Minibinder variants against a bacterial glutathione S-transferase N-terminal domain-containing protein

Target sequence: MQIIRFILGRIILFLDWLTSPRPNKISRTELDAIHNKVKNMTIYEFKACPFCVRVRRFMKKNNIIINIKDARRSKVFAQELIDGGGKLQVPCLKIGDSNNSEWLYESKDIILYLKKHLGITDE

Starting 82-residue minibinder: DLEEEPAAELSDKEQAIAVTLVIAEILEDAAKEGGGDSKKGKRIIKANNDIIDYVRNNAKSLSIADLFELLIIQIKLLLEIA

In silico complex, binder last:
Amino acid sequence: MQIIRFILGRIILFLDWLTSPRPNKISRTELDAIHNKVKNMTIYEFKACPFCVRVRRFMKKNNIIINIKDARRSKVFAQELIDGGGKLQVPCLKIGDSNNSEWLYESKDIILYLKKHLGITDE
Amino acid sequence: DLEEEPAAELSDKEQAIAVTLVIAEILEDAAKEGGGDSKKGKRIIKANNDIIDYVRNNAKSLSIADLFELLIIQIKLLLEIA
């Protein structure tokens, strides 16, 4: 790991922690509906990747909890991402079961998909 | 503006650019929560937009040292919100 990349990673993680978004206030019924709609999804990520930070912040603000697989620390998860999505690129949203899953790259596209899927309007 | 996200193994410069742009989003969010219509909020949002434009227009010529200088400016702006 290069020193520059390590420093940049620590900086963005610290600033993300310092300014962590507060989740929007919603009812338990709304929270359960969100969880039900995303329960078959997985995010492949590197923790310190800035684009992954962008996605995690969006999810936290909107009460979205999706299973996260750290593809930098796990060779198994990195290989799953390569085999299923076709390239080692993060963030990547896996939608569905392993056999017929859709693999969506690009943080902006992931956020747009989740907005449409969950009915989240732009503010 | 990064229209395409690179592969997981970013170069040092690519990482620094990505960090700068995402921190700009963090700054915008923080400034809006702190009263984006205030004199202070408007100044921070303008400075943030200037940084984004500067990076977009100069991505190929910017050095890693230049990007760290921008990052220091962004950190100072974030501390003003606190």

The site combines a hydrophobic target helix, running from Ile4 to Thr19, with a patch around Pro50 and Phe51, and includes the positively charged Arg5, Arg54 and Arg57. The binder covers it with helices 1 and 3 and an acidic N-terminal loop. Every structure and binding outcome here comes from computation rather than measurement. Each variant is compared with the parent, the best design so far.

How is binding affected by L71F?

Prediction: Negatively. In helix 3, binder Leu71 only grazes target Leu8 and Ile11. Phenylalanine rests against Ile11, but binder Ile64 and Phe68 lose contacts with the target helix, suggesting that the ring unsettles nearby packing.

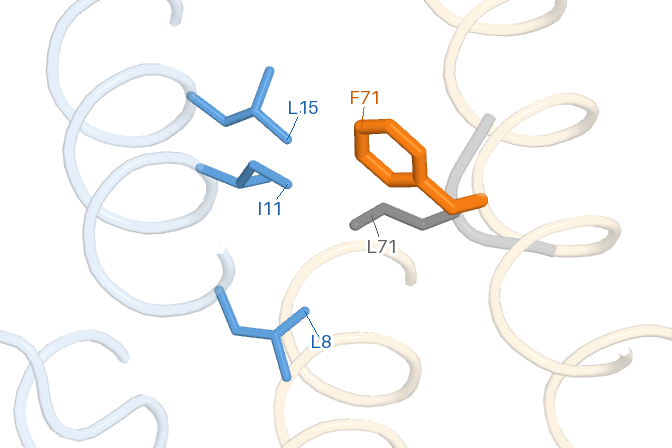
L71F, with the old side chain gray, the new one orange, and target Leu8, Ile11 and Leu15 blue. Only one of the repeated predictions is pictured each time, with dashes for its possible hydrogen bonds; the description keeps to bonds found in a majority of the models.

What is the binding consequence of D12P?

Prediction: None. Binder Asp12, early in helix 1, touches target Ile4. Proline also reaches target Met1 and Arg5, to no evident benefit.

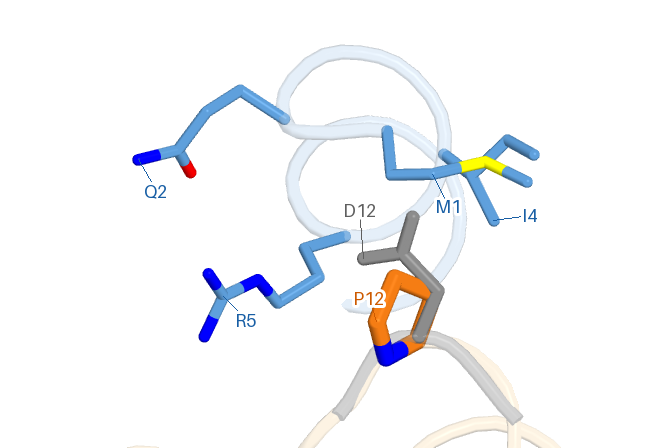
D12P beside target Met1, Ile4 and Arg5.

How does D12I affect the thermodynamic favourability of binding?

Prediction: It is essentially unaffected. Isoleucine meets the same three target residues as proline, so extra nonpolar contact here seems to count for little.

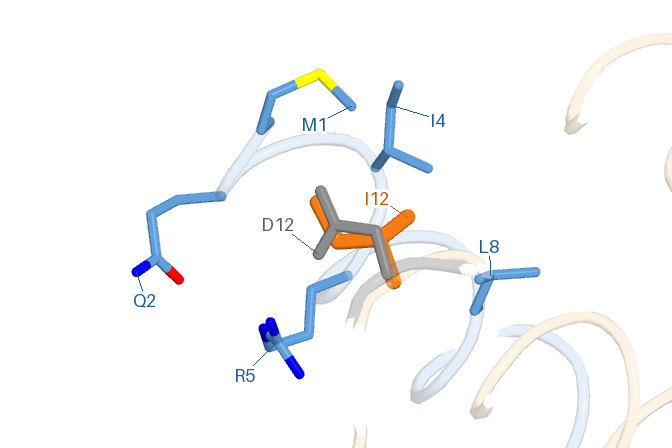
D12I with target Met1, Ile4, Arg5 and Leu8.

Does the binder attach better after V19I+I75L?

Prediction: No, it attaches less well. Binder residue 19 extends from target Pro50 to Leu8 and Ile12, while residue 75 closes on target Leu15. The added contacts do not explain the decline, and neither mutation is tested alone.

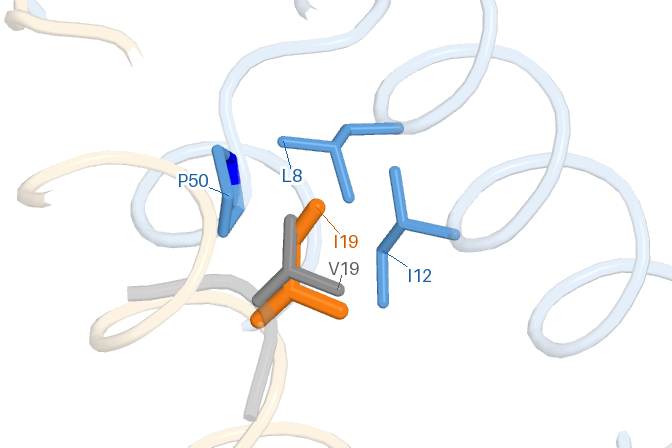
V19I among target Leu8, Ile12 and Pro50.

How is binding affected by D1T+I23Y?

Prediction: Very negatively. Binder residue 1 has no stable partner either way, and Tyr23 lies against target Leu15 as isoleucine does. Binder Val19 loses target Pro50 and binder Leu78 loses target Thr19, perhaps because the bulkier ring wedges the surfaces apart.

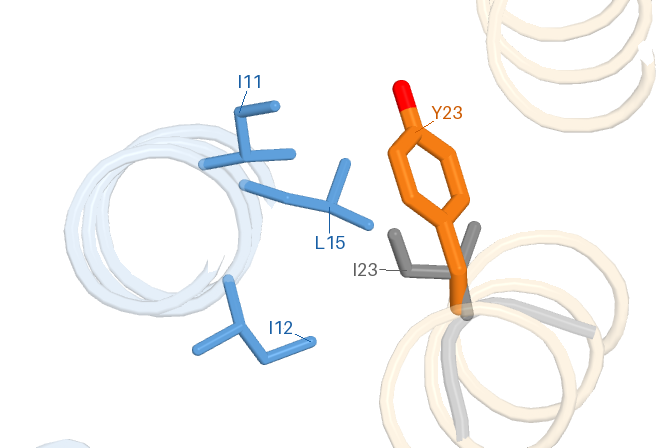
I23Y near target Ile11, Ile12 and Leu15.

What verdict describes the effect of L2I+L10F on binding?

Prediction: None. Binder residue 2 gives up a faint contact with target Phe51. Phe10 adds packing with target Cys49 and Phe51 and keeps the backbone hydrogen bond to target Arg5, which needs no particular side chain.

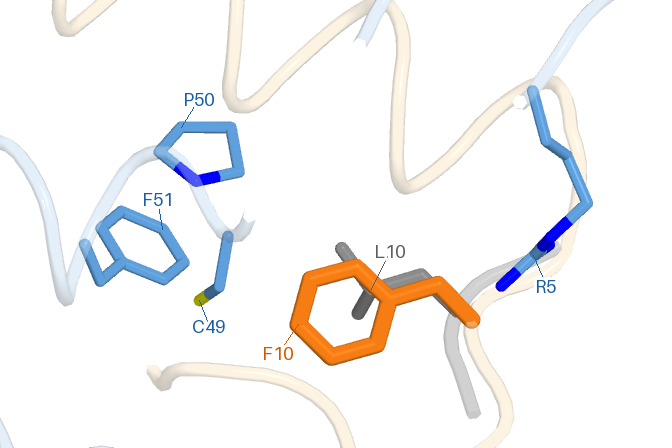
L10F with target Arg5, Cys49 and Phe51.

What happens to the favourability of binding with A8D+G34R?

Prediction: It goes up, and this variant becomes the parent. Binder residue 8 loses its backbone hydrogen bond to target Leu88, and neither new residue holds a lasting contact. Elsewhere, binder Val22 and Ile75 gain target Arg54 and Leu15 respectively, while binder Ala18 leaves target Pro50. The binder may settle differently, but direct contacts offer no explanation.

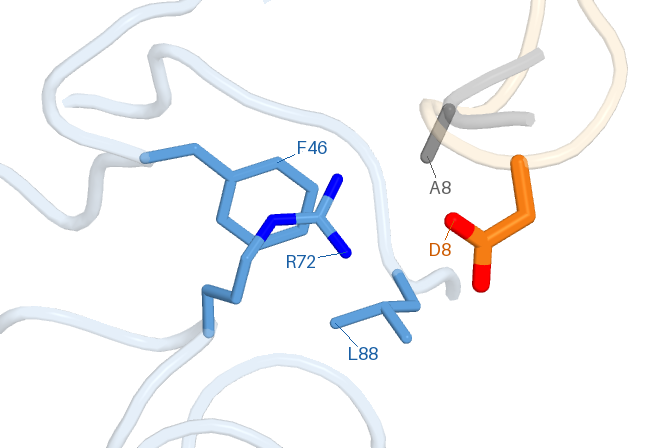
A8D, with the old binder laid onto the new pose, near target Phe46, Arg72 and Leu88.

Is attachment better after I26Q+I75N?

Prediction: No, it is far worse. Binder Gln26 keeps target Arg57 and adds Asp16, but binder Asn75 only skims target Phe14 and Leu15, losing isoleucine's packing on the latter. Polar amides probably suit this greasy surface poorly, though either mutation could be responsible.

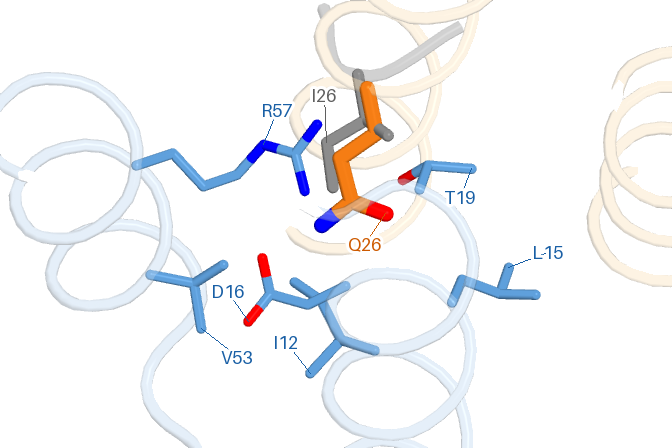
I26Q beside target Asp16 and Arg57.

How does A7Y affect binding?

Prediction: Very positively, and the mutation is carried forward. In the binder's loop, Ala7 touches target Phe46, whereas tyrosine lies against target Cys49, Pro50 and Phe51. Aromatic rings stack well on proline and phenylalanine, a likely source of the gain. Binder Glu3 also picks up target Glu106 and Ser107, hydrogen bonding to the serine's backbone.

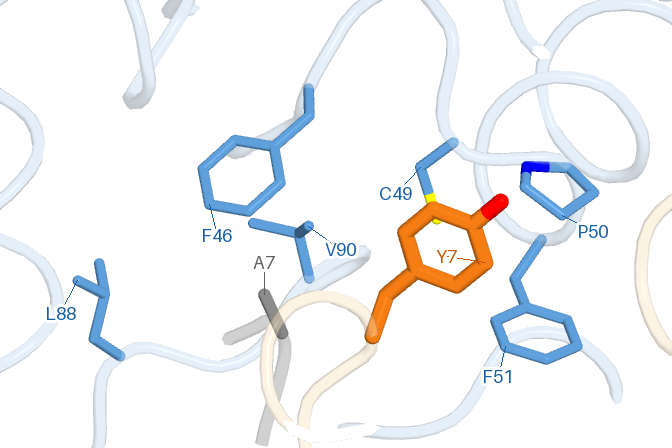
A7Y with target Phe46, Cys49, Pro50 and Phe51.

What is the binding consequence of Q15M+I26M?

Prediction: Decline. Binder Met15 adds target Leu8 and Pro50 to its Arg5 contact, and binder Met26 adds target Ile12, Leu15 and Asp16 to Arg57. In the loop, binder Glu4 takes over several contacts from Glu3. That shift, or the cost of ordering two flexible side chains, may outweigh the extra packing.

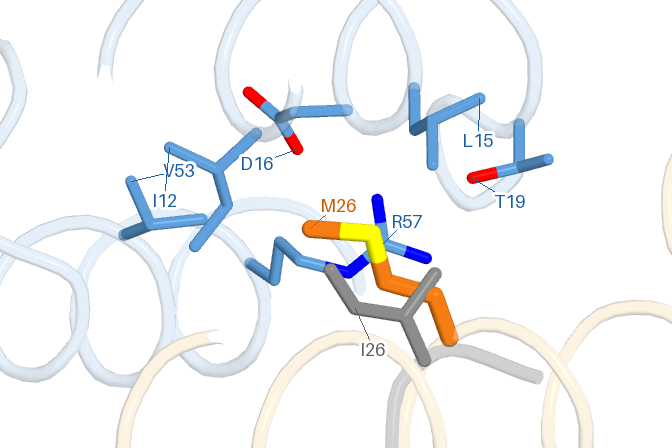
I26M among target Ile12, Leu15, Asp16 and Arg57.

How does the favourability of binding respond to E5R+L78G?

Prediction: It goes up, and both mutations join the parent. Binder residue 5 merely brushes target Gln89 before and after, while glycine gives up Leu78's packing on target Leu15 and Thr19. Binder Asp12, Ile26 and Leu71 gain target Ile4, Ile12 and Ile11 respectively. Removing bulk might let the helices seat better, but neither mutation is isolated.

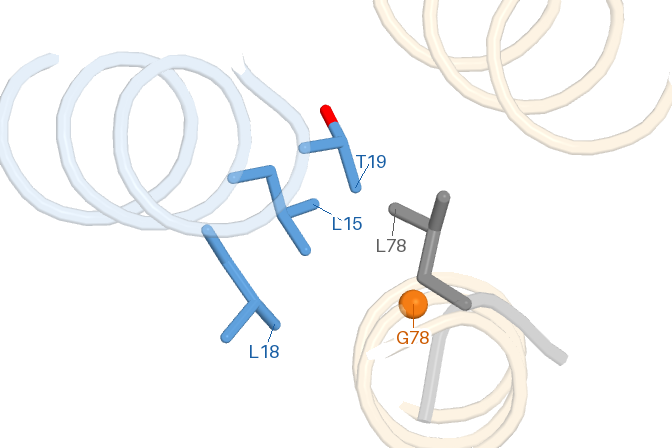
L78G opposite target Leu15, Leu18 and Thr19.

Does A16Y+V19W make the binder attach better?

Prediction: No, it attaches far less well. Both helix 1 positions already touch target Leu8. Tyrosine adds target Ile4, and tryptophan adds target Gly9, Ile12 and Ala48. However, binder Asp8 and Leu10 lose their backbone hydrogen bonds to target Arg5, suggesting that the large rings displace the loop.

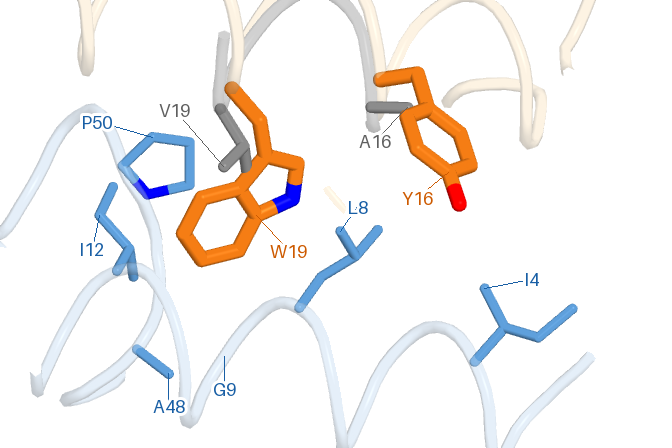
A16Y+V19W with target Ile4, Leu8, Ile12 and Pro50.

How is binding affected by V22W+R34W?

Prediction: Negatively. Binder Trp22 keeps target Ile12 and Pro50, adding Val53 and a hydrogen bond to the Pro50 backbone. Binder residue 34 moves from the like-charged target Arg22 to Thr19. Yet binder Ala18, Val19 and Ile23 each lose a contact, so tryptophan may crowd the middle of helix 1.

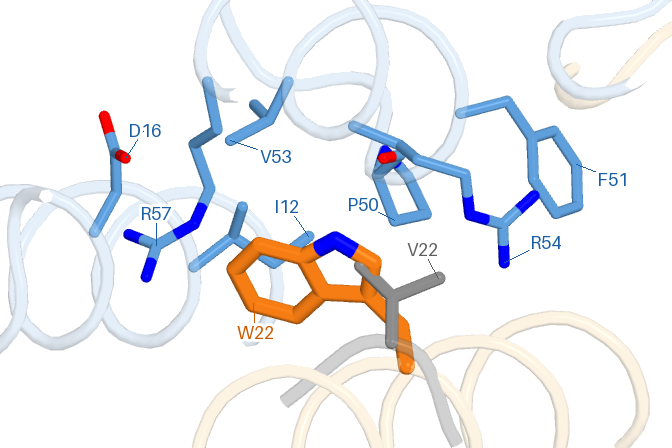
V22W near target Ile12, Pro50 and Val53.

Which word sums up the effect of D1S+E4P on binding?

Prediction: None. Serine removes a negative charge near target Glu106, and proline, like the glutamate it replaces, hardly reaches target Gln89 and Glu106. Both positions appear peripheral.

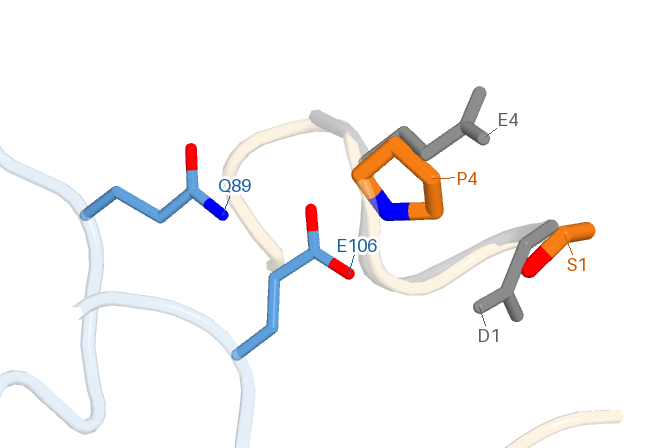
D1S+E4P beside target Gln89 and Glu106.

How is the favourability of binding affected by D8S+D12A?

Prediction: It stays about the same. Binder Asp8 and Asp12 give up salt bridges to target Arg72 and Arg5 respectively, and their other contacts fade. A new hydrogen bond from binder Gln15 to target Arg5 may compensate.

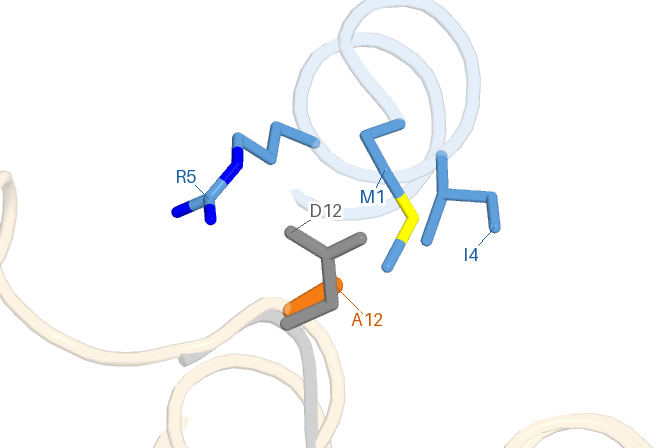
D12A with target Met1, Ile4 and Arg5.

Does the binder attach better with D12N+E25K?

Prediction: No, about as before. Binder Asn12 trades the salt bridge with target Arg5 for a hydrogen bond. Binder Lys25 has no stable partner, and target Arg54 loses its bridges to both Glu25 and Glu3. Such charge pairs may add little because water competes for them.

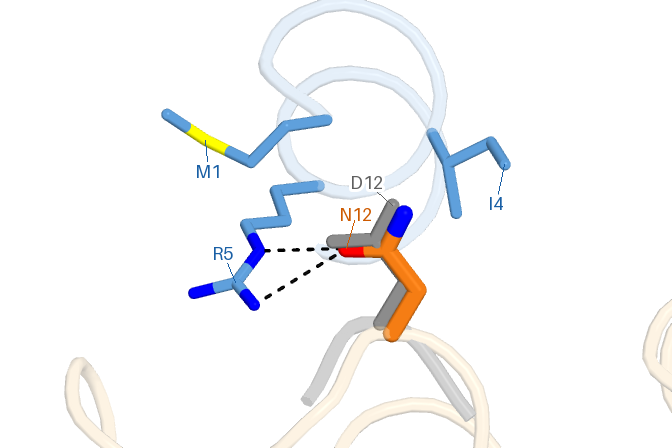
D12N near target Met1, Ile4 and Arg5.

The best design overall carries E5R+A7Y+A8D+G34R+L78G and is predicted to bind far better than the start, with a confidently modelled interface.

Its sequence: DLEERPYDELSDKEQAIAVTLVIAEILEDAAKERGGDSKKGKRIIKANNDIIDYVRNNAKSLSIADLFELLIIQIKLGLEIA

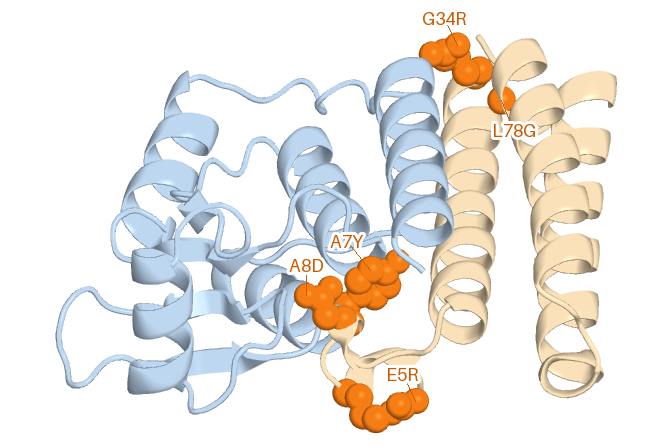
The final complex, target pale blue and binder pale orange, with side chains that differ from the start as orange spheres.

What does this target want from a binder? The predictions favor an aromatic residue at binder position 7, where tyrosine covers target Cys49, Pro50 and Phe51. In the best model, the surrounding loop hydrogen bonds to the target through Glu3 and the backbone of residues 8 and 10. Modest aliphatic side chains at binder positions 16, 19, 22, 23 and 26 carry the core over target Leu8, Ile12, Leu15 and Pro50, supported by binder Ile64, Phe68, Leu71 and Ile75. Asp8 with Arg34, and Arg5 with Gly78, are favored in the binder as pairs, their individual shares unknown.

Binder position 12 tolerates varied chemistry, and several salt bridges look dispensable. The predictions argue against phenylalanine at 71 and, on the evidence of paired mutations, against larger side chains in the helix 1 core or polar ones at 26 and 75. They favor a fit that preserves neighbouring contacts over simply touching more of the target.